# Fitting a nanobody to an antibiotic biosynthesis monooxygenase

A binder at this site has to cover exposed nonpolar groups while accommodating the acidic and basic side chains among them. Burying hydrocarbon is generally favorable, but stripping water from a charge is costly. The target was an antibiotic biosynthesis monooxygenase from Pseudomonadota, and the site spanned helices, loops and a strand.

Target sequence: MSEQTARMSFISRMTVKSEKEAEFIRLAKALTEKVHAHEPDTLIYQFYRLREPHRFAVVESFTSEQAEHEHQNTEHFKALAPGLVDCLDGPYVREYLDPLEP

Starting nanobody: EVQLVESGGGLVQAGDSLRLSCTASGRTLSDYVVAWFRQAPGKEREFVSVIAIFLGFTDYADSVRGRFSISADSAKNTVYLQMNSLKPEDTAVYYCAVSRIFDKKTIYRPEAYDHWGQGTQVTVSS

Folding the sequences together gives this model.
């Protein structure tokens, strides 16, 4: 149990092009399904609609930094992530979450 | 706080290849938008290439597309710029830079980047 095995959690907030919102949601659901089915070290993976129009977030938590790297190297991430990026309109901002208790 | 060190520059002949490295400490590069910029004497810094590992995104300036390739090795916390078919006009100091914000409208501009390495000189003789 090293610093690299410490749990890694974050929220990412984004805006989606209004005309691509349905496509974004479809891809986000498909990716989420694959993550839940194939990534035992991904503890939380959930997209949310924010209350502002066309705004979304994803909350991700991994057992370690290495688990996040493995998530990024999966075939489903490589297949689905480009389409999600194509839907973005404006900043994509990640904020790391440290637990209040270790 | 992230600290960046570029390496791999040098003096080469036109047509040669070089590989630049940008190694980070303090923070993992997979969390950042990482870009290469270059600055020739008397010129403004200009965009060369960008990678955002966490989004699977890469892009290139038109002047280097097809000749340069950006990649990453997350285990070594390093981003590479492979520069093939070098030309005298590629002569510049090459900088790596990082930002925590991905925005397709701004990532091509130096102003989007919060932290910069000190640069590595590439000189291509004709």
């Amino acid at each position: 149990m090293s610093e690299q095995t410490a749990r890694m959690s974050f929220i990412s907030r984004m805006t989606v092009k209004s005309e691509k919102e349905a496509e974004f949601i479809r891809l986000a659901k498909a990716l989420t399904e694959k993550v839940h089915a194939h990534e035992p070290d991904t503890l939380i993976y959930q997209f949310y609609r924010l209350r502002e129009p066309h705004r979304f977030a994803v909350v991700e938590s991994f057992t370690s930094e290495q688990a996040e790297h493995e998530h990024q190297n999966t075939e489903h991430f490589k297949a689905l992530a480009p389409g999600l990026v194509d839907c973005l309109d404006g900043p994509y901002v990640r904020e790391y979450l440290d637990p209040l208790e270790p | 706080e992230v600290q960046l060190v570029e390496s791999g520059g040098g003096l080469v002949q036109a047509g040669d290849s070089l590989r630049l490295s940008c190694t980070a400490s303090g923070r993992t590069l997979s969390d950042y938008v990482v870009a290469w910029f270059r600055q020739a004497p008397g010129k403004e810094r200009e965009f060369v290439s960008v990678i955002a590992i966490f989004l699977g995104f890469t892009d290139y300036a038109d002047s280097v597309r097809g000749r340069f390739s950006i990649s990453a090795d997350s285990a070594k916390n390093t981003v590479y710029l492979q520069m093939n078919s070098l030309k005298p006009e590629d002569t510049a100091v090459y900088y790596c830079a990082v930002s925590r914000i991905f925005d397709k409208k701004t990532i091509y501009r130096p102003e989007a980047y919060d932290h910069w390495g000190q640069g590595t000189q590439v000189t291509v003789s004709s």

All structures were generated by modelling, and their binding effects were predicted rather than measured. Numbering runs sequentially along each chain, without an antibody scheme. Each design was compared with the template, meaning the best design so far, and every replacement was in the nanobody.

## Design 1: p.Thr28Lys

The CDR1 replacement p.Thr28Lys scored level with the starting nanobody, which stayed the template. Lysine exchanged threonine's hydrogen bond to target Glu65 for a salt bridge, while binder Ser30 lost its hydrogen bond to target His69. Gain and loss may have cancelled.

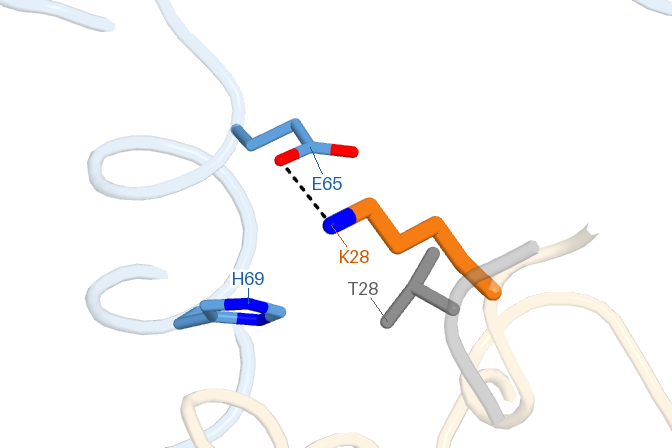
Replacement p.Thr28Lys, with the old side chain gray, the new one orange, and target Glu65 and His69 blue. Each close-up shows one of several predicted models, with close polar atoms joined by dashes; only those that persist from model to model count as bonds in the text.

## Design 2: p.Asp31Glu, p.Ile53Leu, p.Ile101Leu

Combining p.Asp31Glu, p.Ile53Leu and p.Ile101Leu, one in each CDR, left the prediction essentially unchanged. Glu31 still touched target Tyr96 but gave up the hydrogen bond to it, the salt bridge to Arg94 and the close approach to negatively charged Glu68. Both leucines behaved like the isoleucines, with Leu101 resting against target Pro91 and Val93. None was retained.

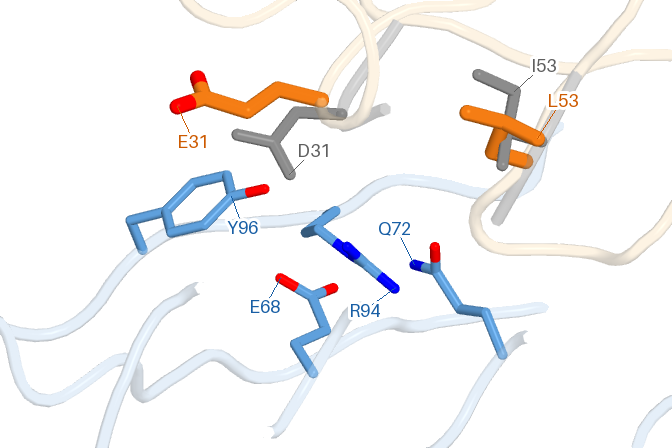
Replacements p.Asp31Glu and p.Ile53Leu with target Glu68, Gln72, Arg94 and Tyr96.

## Design 3: p.Gly56Phe

With p.Gly56Phe in CDR2, the modelled interface improved, and this design became the template. Glycine had only grazed target Phe77, whereas the new ring lay against Phe77, Lys78 and Pro82. It probably covered nonpolar helical surface, which can include the hydrocarbon stem of a lysine.

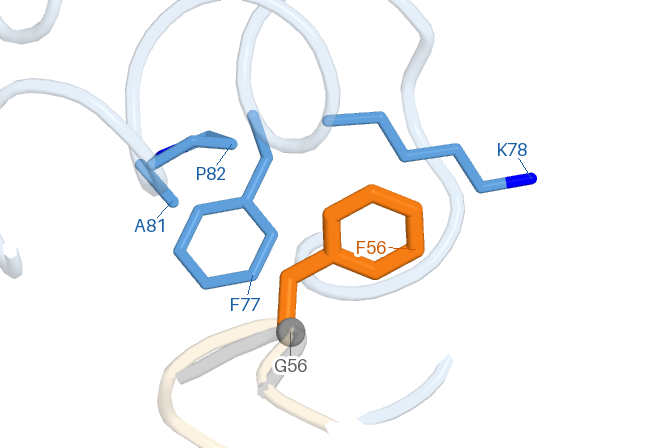
Replacement p.Gly56Phe with target Phe77, Lys78, Ala81 and Pro82.

## Design 4: p.Ile53Leu

On its own, p.Ile53Leu in CDR2 was computed to be neutral and was not kept. Either isomer merely brushed target Gln72 and Phe77, so moving the branch point presumably mattered little.

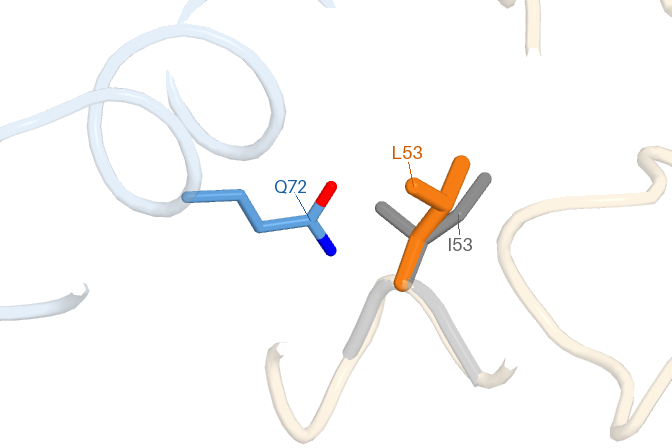
Replacement p.Ile53Leu beside target Gln72.

## Design 5: p.Ser30Arg, p.Phe54Leu, p.Phe102Leu

The combination of p.Ser30Arg, p.Phe54Leu and p.Phe102Leu scored far below the template and could not be placed reliably on the target. Ser30 had made only marginal contact, but Phe54 in CDR2 had leaned on target Tyr92. Phe102 in CDR3 had nestled against target Val85, Leu88 and Tyr92, with a main-chain hydrogen bond to the last. Losing the rings was a plausible cause, although the bulky arginine could also have contributed.

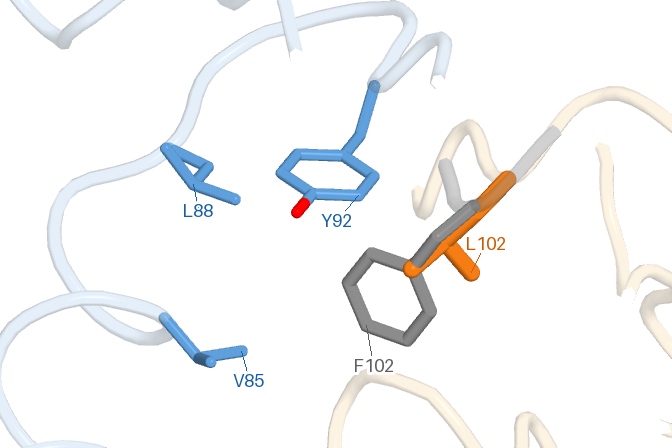
Replacement p.Phe102Leu with target Val85, Leu88 and Tyr92.

## Design 6: p.Phe57Leu

In CDR2, p.Phe57Leu was expected to hurt binding, so Phe57 stayed. Both side chains only skimmed target Val85, and binder Thr28 even gained packing against target Glu65. These contacts did not explain the decline.

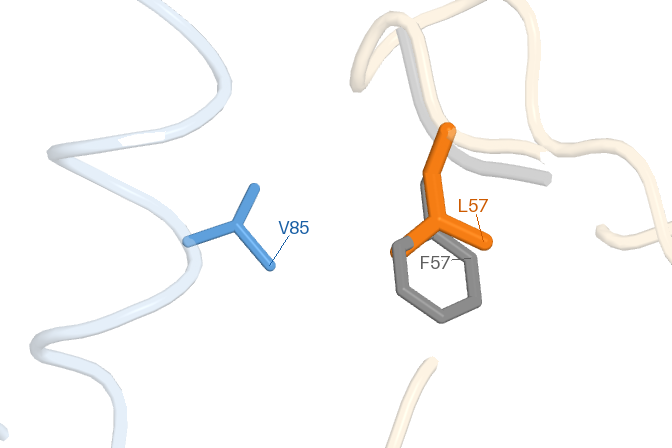
Replacement p.Phe57Leu beside target Val85.

## Design 7: p.Thr28Pro, p.Phe54Ile, p.Phe56His

Together, p.Thr28Pro, p.Phe54Ile and p.Phe56His came out far behind in the prediction and were discarded. Pro28 lost the hydrogen bond to target Glu65, Ile54 touched target Arg94 instead of Tyr92, and His56 kept the previous ring's partners. Binder Asp31 no longer paired with target Arg94 or approached Glu68, while binder Lys104 gained a salt bridge to target Asp86. No single replacement could be blamed.

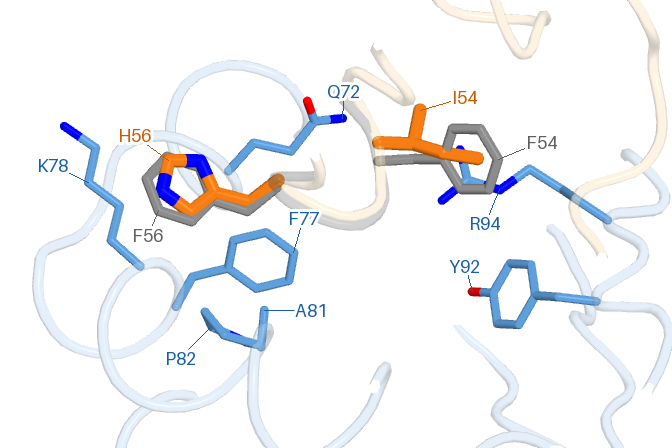
Replacements p.Phe56His and p.Phe54Ile with target Phe77, Lys78, Pro82, Tyr92 and Arg94.

## Design 8: p.Asp31Gly

The CDR1 replacement p.Asp31Gly was computed to be favorable and joined the template. Aspartate had bonded with target Arg94 and Tyr96 but sat near the like charge of Glu68. Glycine hardly reached Arg94 or Tyr96, and binder Thr28 gained packing against target Glu65.

Relief from repulsion may have helped, yet Glu31 had also avoided Glu68 without benefit in design 2. Shedding the carboxylate entirely, or gaining backbone freedom, may therefore have mattered too.

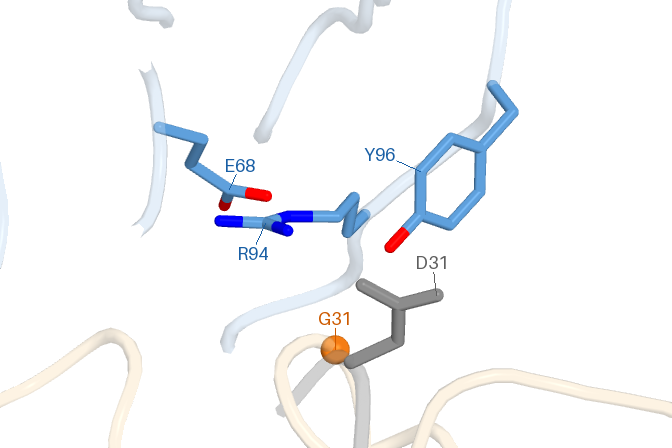
Replacement p.Asp31Gly with target Glu68, Arg94 and Tyr96.

## Design 9: p.Thr28Asp, p.Phe54Tyr, p.Phe56Tyr

A design carrying p.Thr28Asp, p.Phe54Tyr and p.Phe56Tyr scored above the template and succeeded it. Asp28 hydrogen-bonded to target His69 instead of Glu65, despite lying close to acidic Glu65 and Glu68, and binder Ser30 also bonded to His69. Tyr54 remained against target Tyr92 and Arg94. Tyr56 touched target Lys78 and Pro82 and recovered Phe77, which Phe56 had lost in the preceding template. The new contacts possibly outweighed the repulsion, but the credit belonged to the whole set.

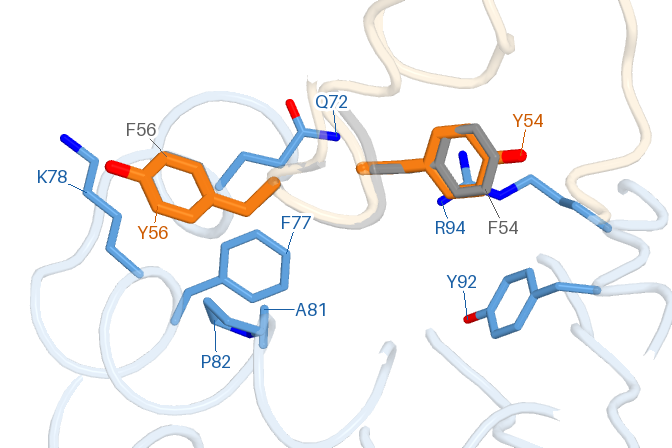
Replacements p.Phe56Tyr and p.Phe54Tyr with target Phe77, Lys78, Pro82, Tyr92 and Arg94.

## Design 10: p.Tyr54Phe

The reversion p.Tyr54Phe made no clear difference to the prediction, and Tyr54 stayed. Phenylalanine kept contact with target Tyr92 but not Arg94, suggesting that the hydroxyl contributed little.

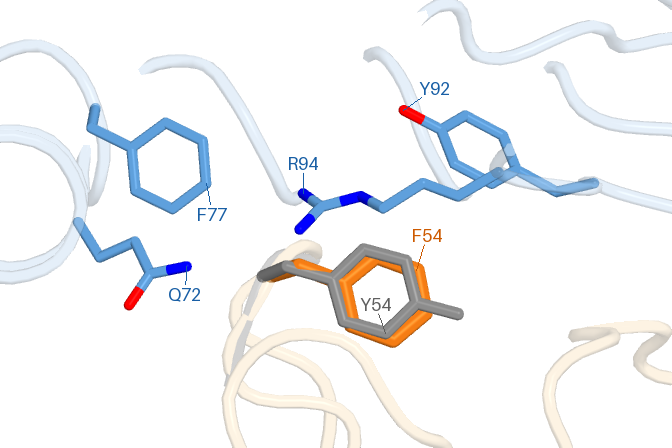
Replacement p.Tyr54Phe with target Gln72, Phe77, Tyr92 and Arg94.

## Design 11: p.Tyr56Ser, p.Phe102Ile, p.Asp103Tyr

After p.Tyr56Ser, p.Phe102Ile and p.Asp103Tyr, the modelled interface deteriorated sharply, leaving no trustworthy binding geometry. This rejected set removed the rings facing target Phe77 and Tyr92 and added bulk where Asp103 had met target Gly90 and Pro91. Any of these changes could have been responsible.

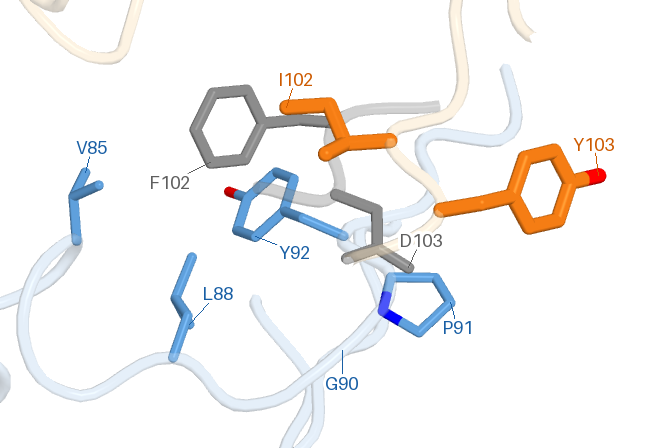
Replacements p.Phe102Ile and p.Asp103Tyr, overlaid on the template's pose, with target Val85, Leu88, Gly90, Pro91 and Tyr92.

## Design 12: p.Asp103Pro

In CDR3, p.Asp103Pro was computed to be strongly unfavorable and was dropped. Aspartate had rested on target Gly90 and Pro91, whereas the proline variant found no dependable placement. Proline restricts the backbone and lacks an amide hydrogen, so it may have distorted the loop beside binder Phe102.

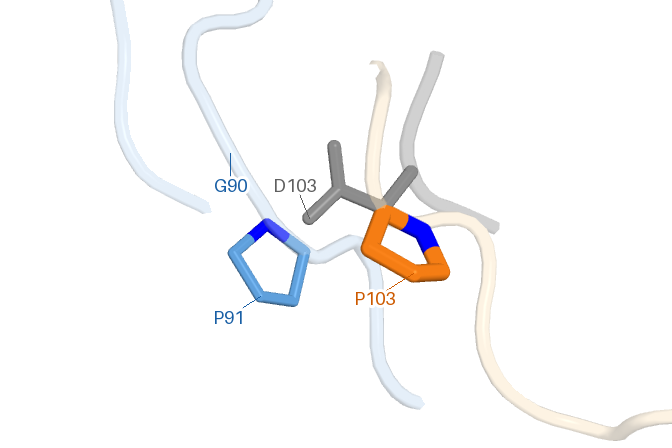
Replacement p.Asp103Pro, overlaid on the template's pose, with target Gly90 and Pro91.

## Design 13: p.Asp103Glu

At the same position, p.Asp103Glu roughly tied with the template and was not adopted. Glutamate preserved the contacts with target Gly90 and Pro91, so the extra methylene apparently fitted, although binder Lys105 lost its salt bridge to target Asp89.

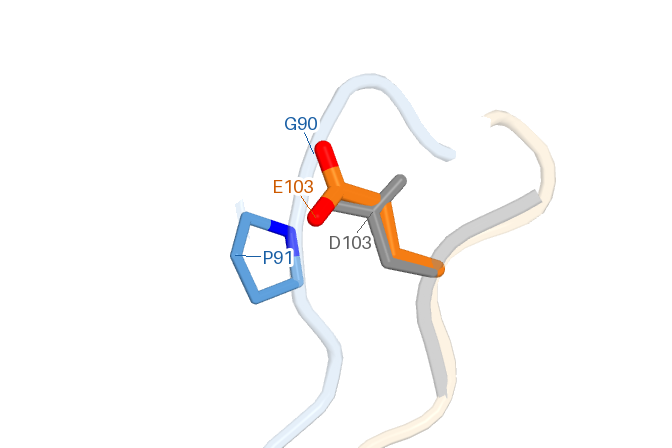
Replacement p.Asp103Glu with target Gly90 and Pro91.

## Design 14: p.Lys105Thr

The CDR3 replacement p.Lys105Thr was expected neither to help nor to hurt, so the template stood. Threonine gave up the salt bridge to target Asp89 and made no lasting contact of its own. That ion pair perhaps only just repaid the cost of displacing water.

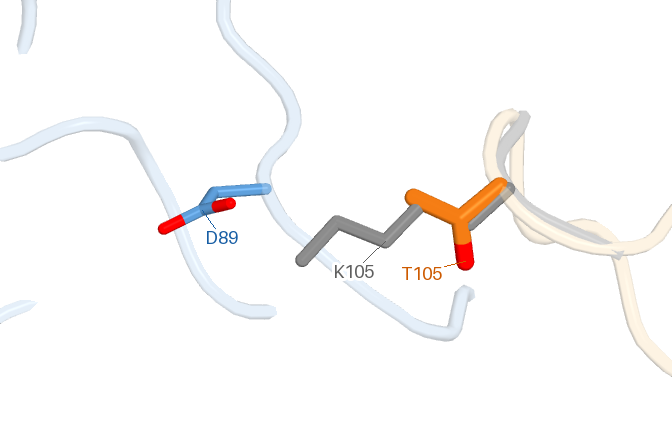
Replacement p.Lys105Thr beside target Asp89.

## Design 15: p.Phe102Asn

With p.Phe102Asn alone, the design came out far behind in the prediction and was set aside. No convincing complex emerged. A small polar amide probably could not replace the ring against target Val85, Leu88 and Tyr92. This fitted designs 5 and 11, although leucine and isoleucine were never tested alone here.

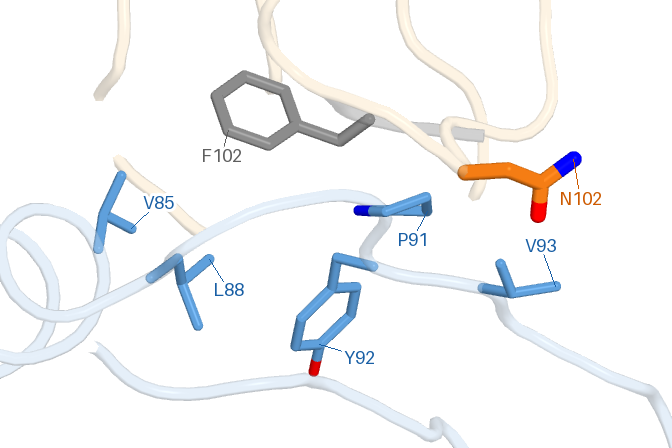
Replacement p.Phe102Asn, overlaid on the template's pose, with target Val85, Leu88, Pro91, Tyr92 and Val93.

## Design 16: p.Tyr56His

Back in CDR2, p.Tyr56His scored on a par with the template, which kept its tyrosine. The smaller ring still reached target Phe77, Lys78 and Pro82. This tolerance suggested that design 7 had suffered mainly from its other replacements, though its template differed.

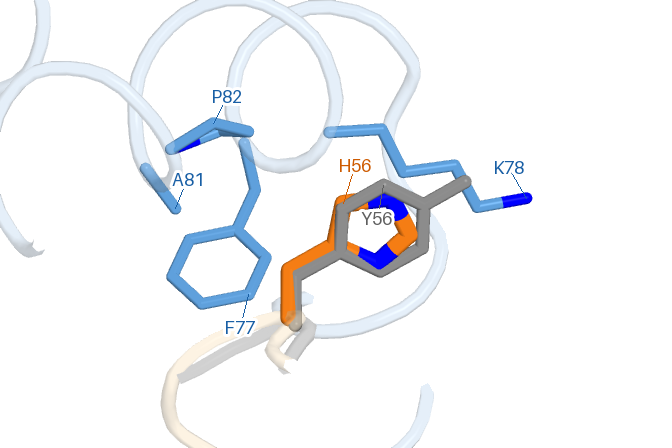
Replacement p.Tyr56His with target Phe77, Lys78, Ala81 and Pro82.

## Design 17: p.Lys104Ser

The modelled interface held steady with p.Lys104Ser in CDR3, which was not carried forward. Lysine had hydrogen-bonded to the backbone of target Val85 while sitting near positively charged target Lys17. Serine made no persistent contact, so an attraction and a repulsion may have disappeared together.

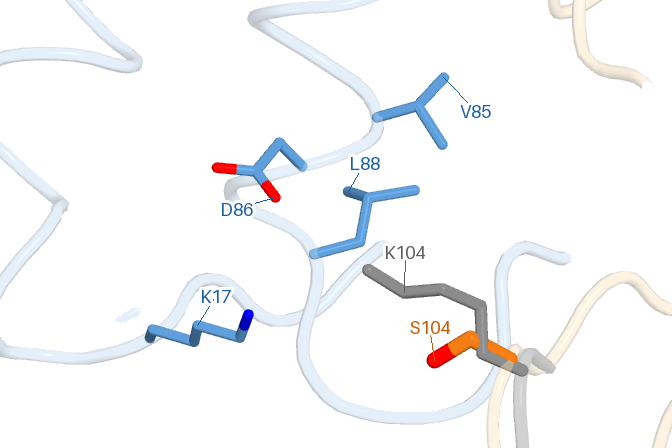
Replacement p.Lys104Ser with target Lys17, Val85, Asp86 and Leu88.

## Design 18: p.Tyr56Trp

Enlarging the ring through p.Tyr56Trp was computed to be about neutral, leaving the template in place. Tryptophan lay against target Lys78 and Pro82 but lost Phe77, so extra size apparently offered no better fit.

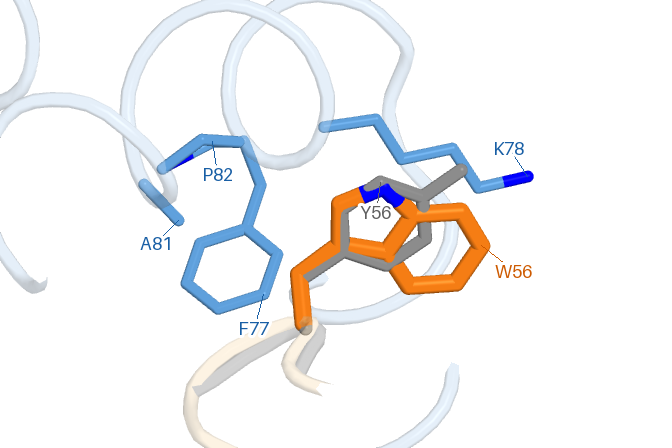
Replacement p.Tyr56Trp with target Phe77, Lys78, Ala81 and Pro82.

## What the predictions favored

Design 9 was the best overall, carrying p.Thr28Asp, p.Asp31Gly, p.Phe54Tyr and p.Gly56Tyr. It scored far above the starting nanobody, and its interface was predicted with confidence.

Final sequence: EVQLVESGGGLVQAGDSLRLSCTASGRDLSGYVVAWFRQAPGKEREFVSVIAIYLYFTDYADSVRGRFSISADSAKNTVYLQMNSLKPEDTAVYYCAVSRIFDKKTIYRPEAYDHWGQGTQVTVSS

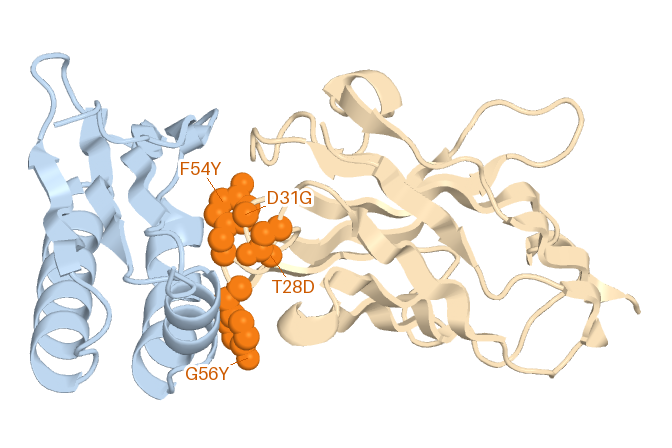
The whole final complex, with the target pale blue, the binder pale orange and side chains that differ from the start as orange spheres.

The predictions favored a binder built around aromatic contacts: Phe102 against target Val85, Leu88 and Tyr92, phenylalanine or tyrosine at 54 beside target Tyr92, and a ring at 56 over target Phe77, Lys78 and Pro82. Tyrosine, histidine and tryptophan served about equally at 56. Binder Leu55 and Ile101 supplied further nonpolar contact, and Phe57 was preferred to leucine despite its slight contact.

In CDR1, the models preferred glycine to aspartate at 31, while Asp28, bonded to target His69, was supported only as part of a set. The binder's lysines at 104 and 105 were individually dispensable, and position 103 accepted either acidic residue. The clearest things to avoid, by these predictions, were proline at 103 and loss of the ring at 102.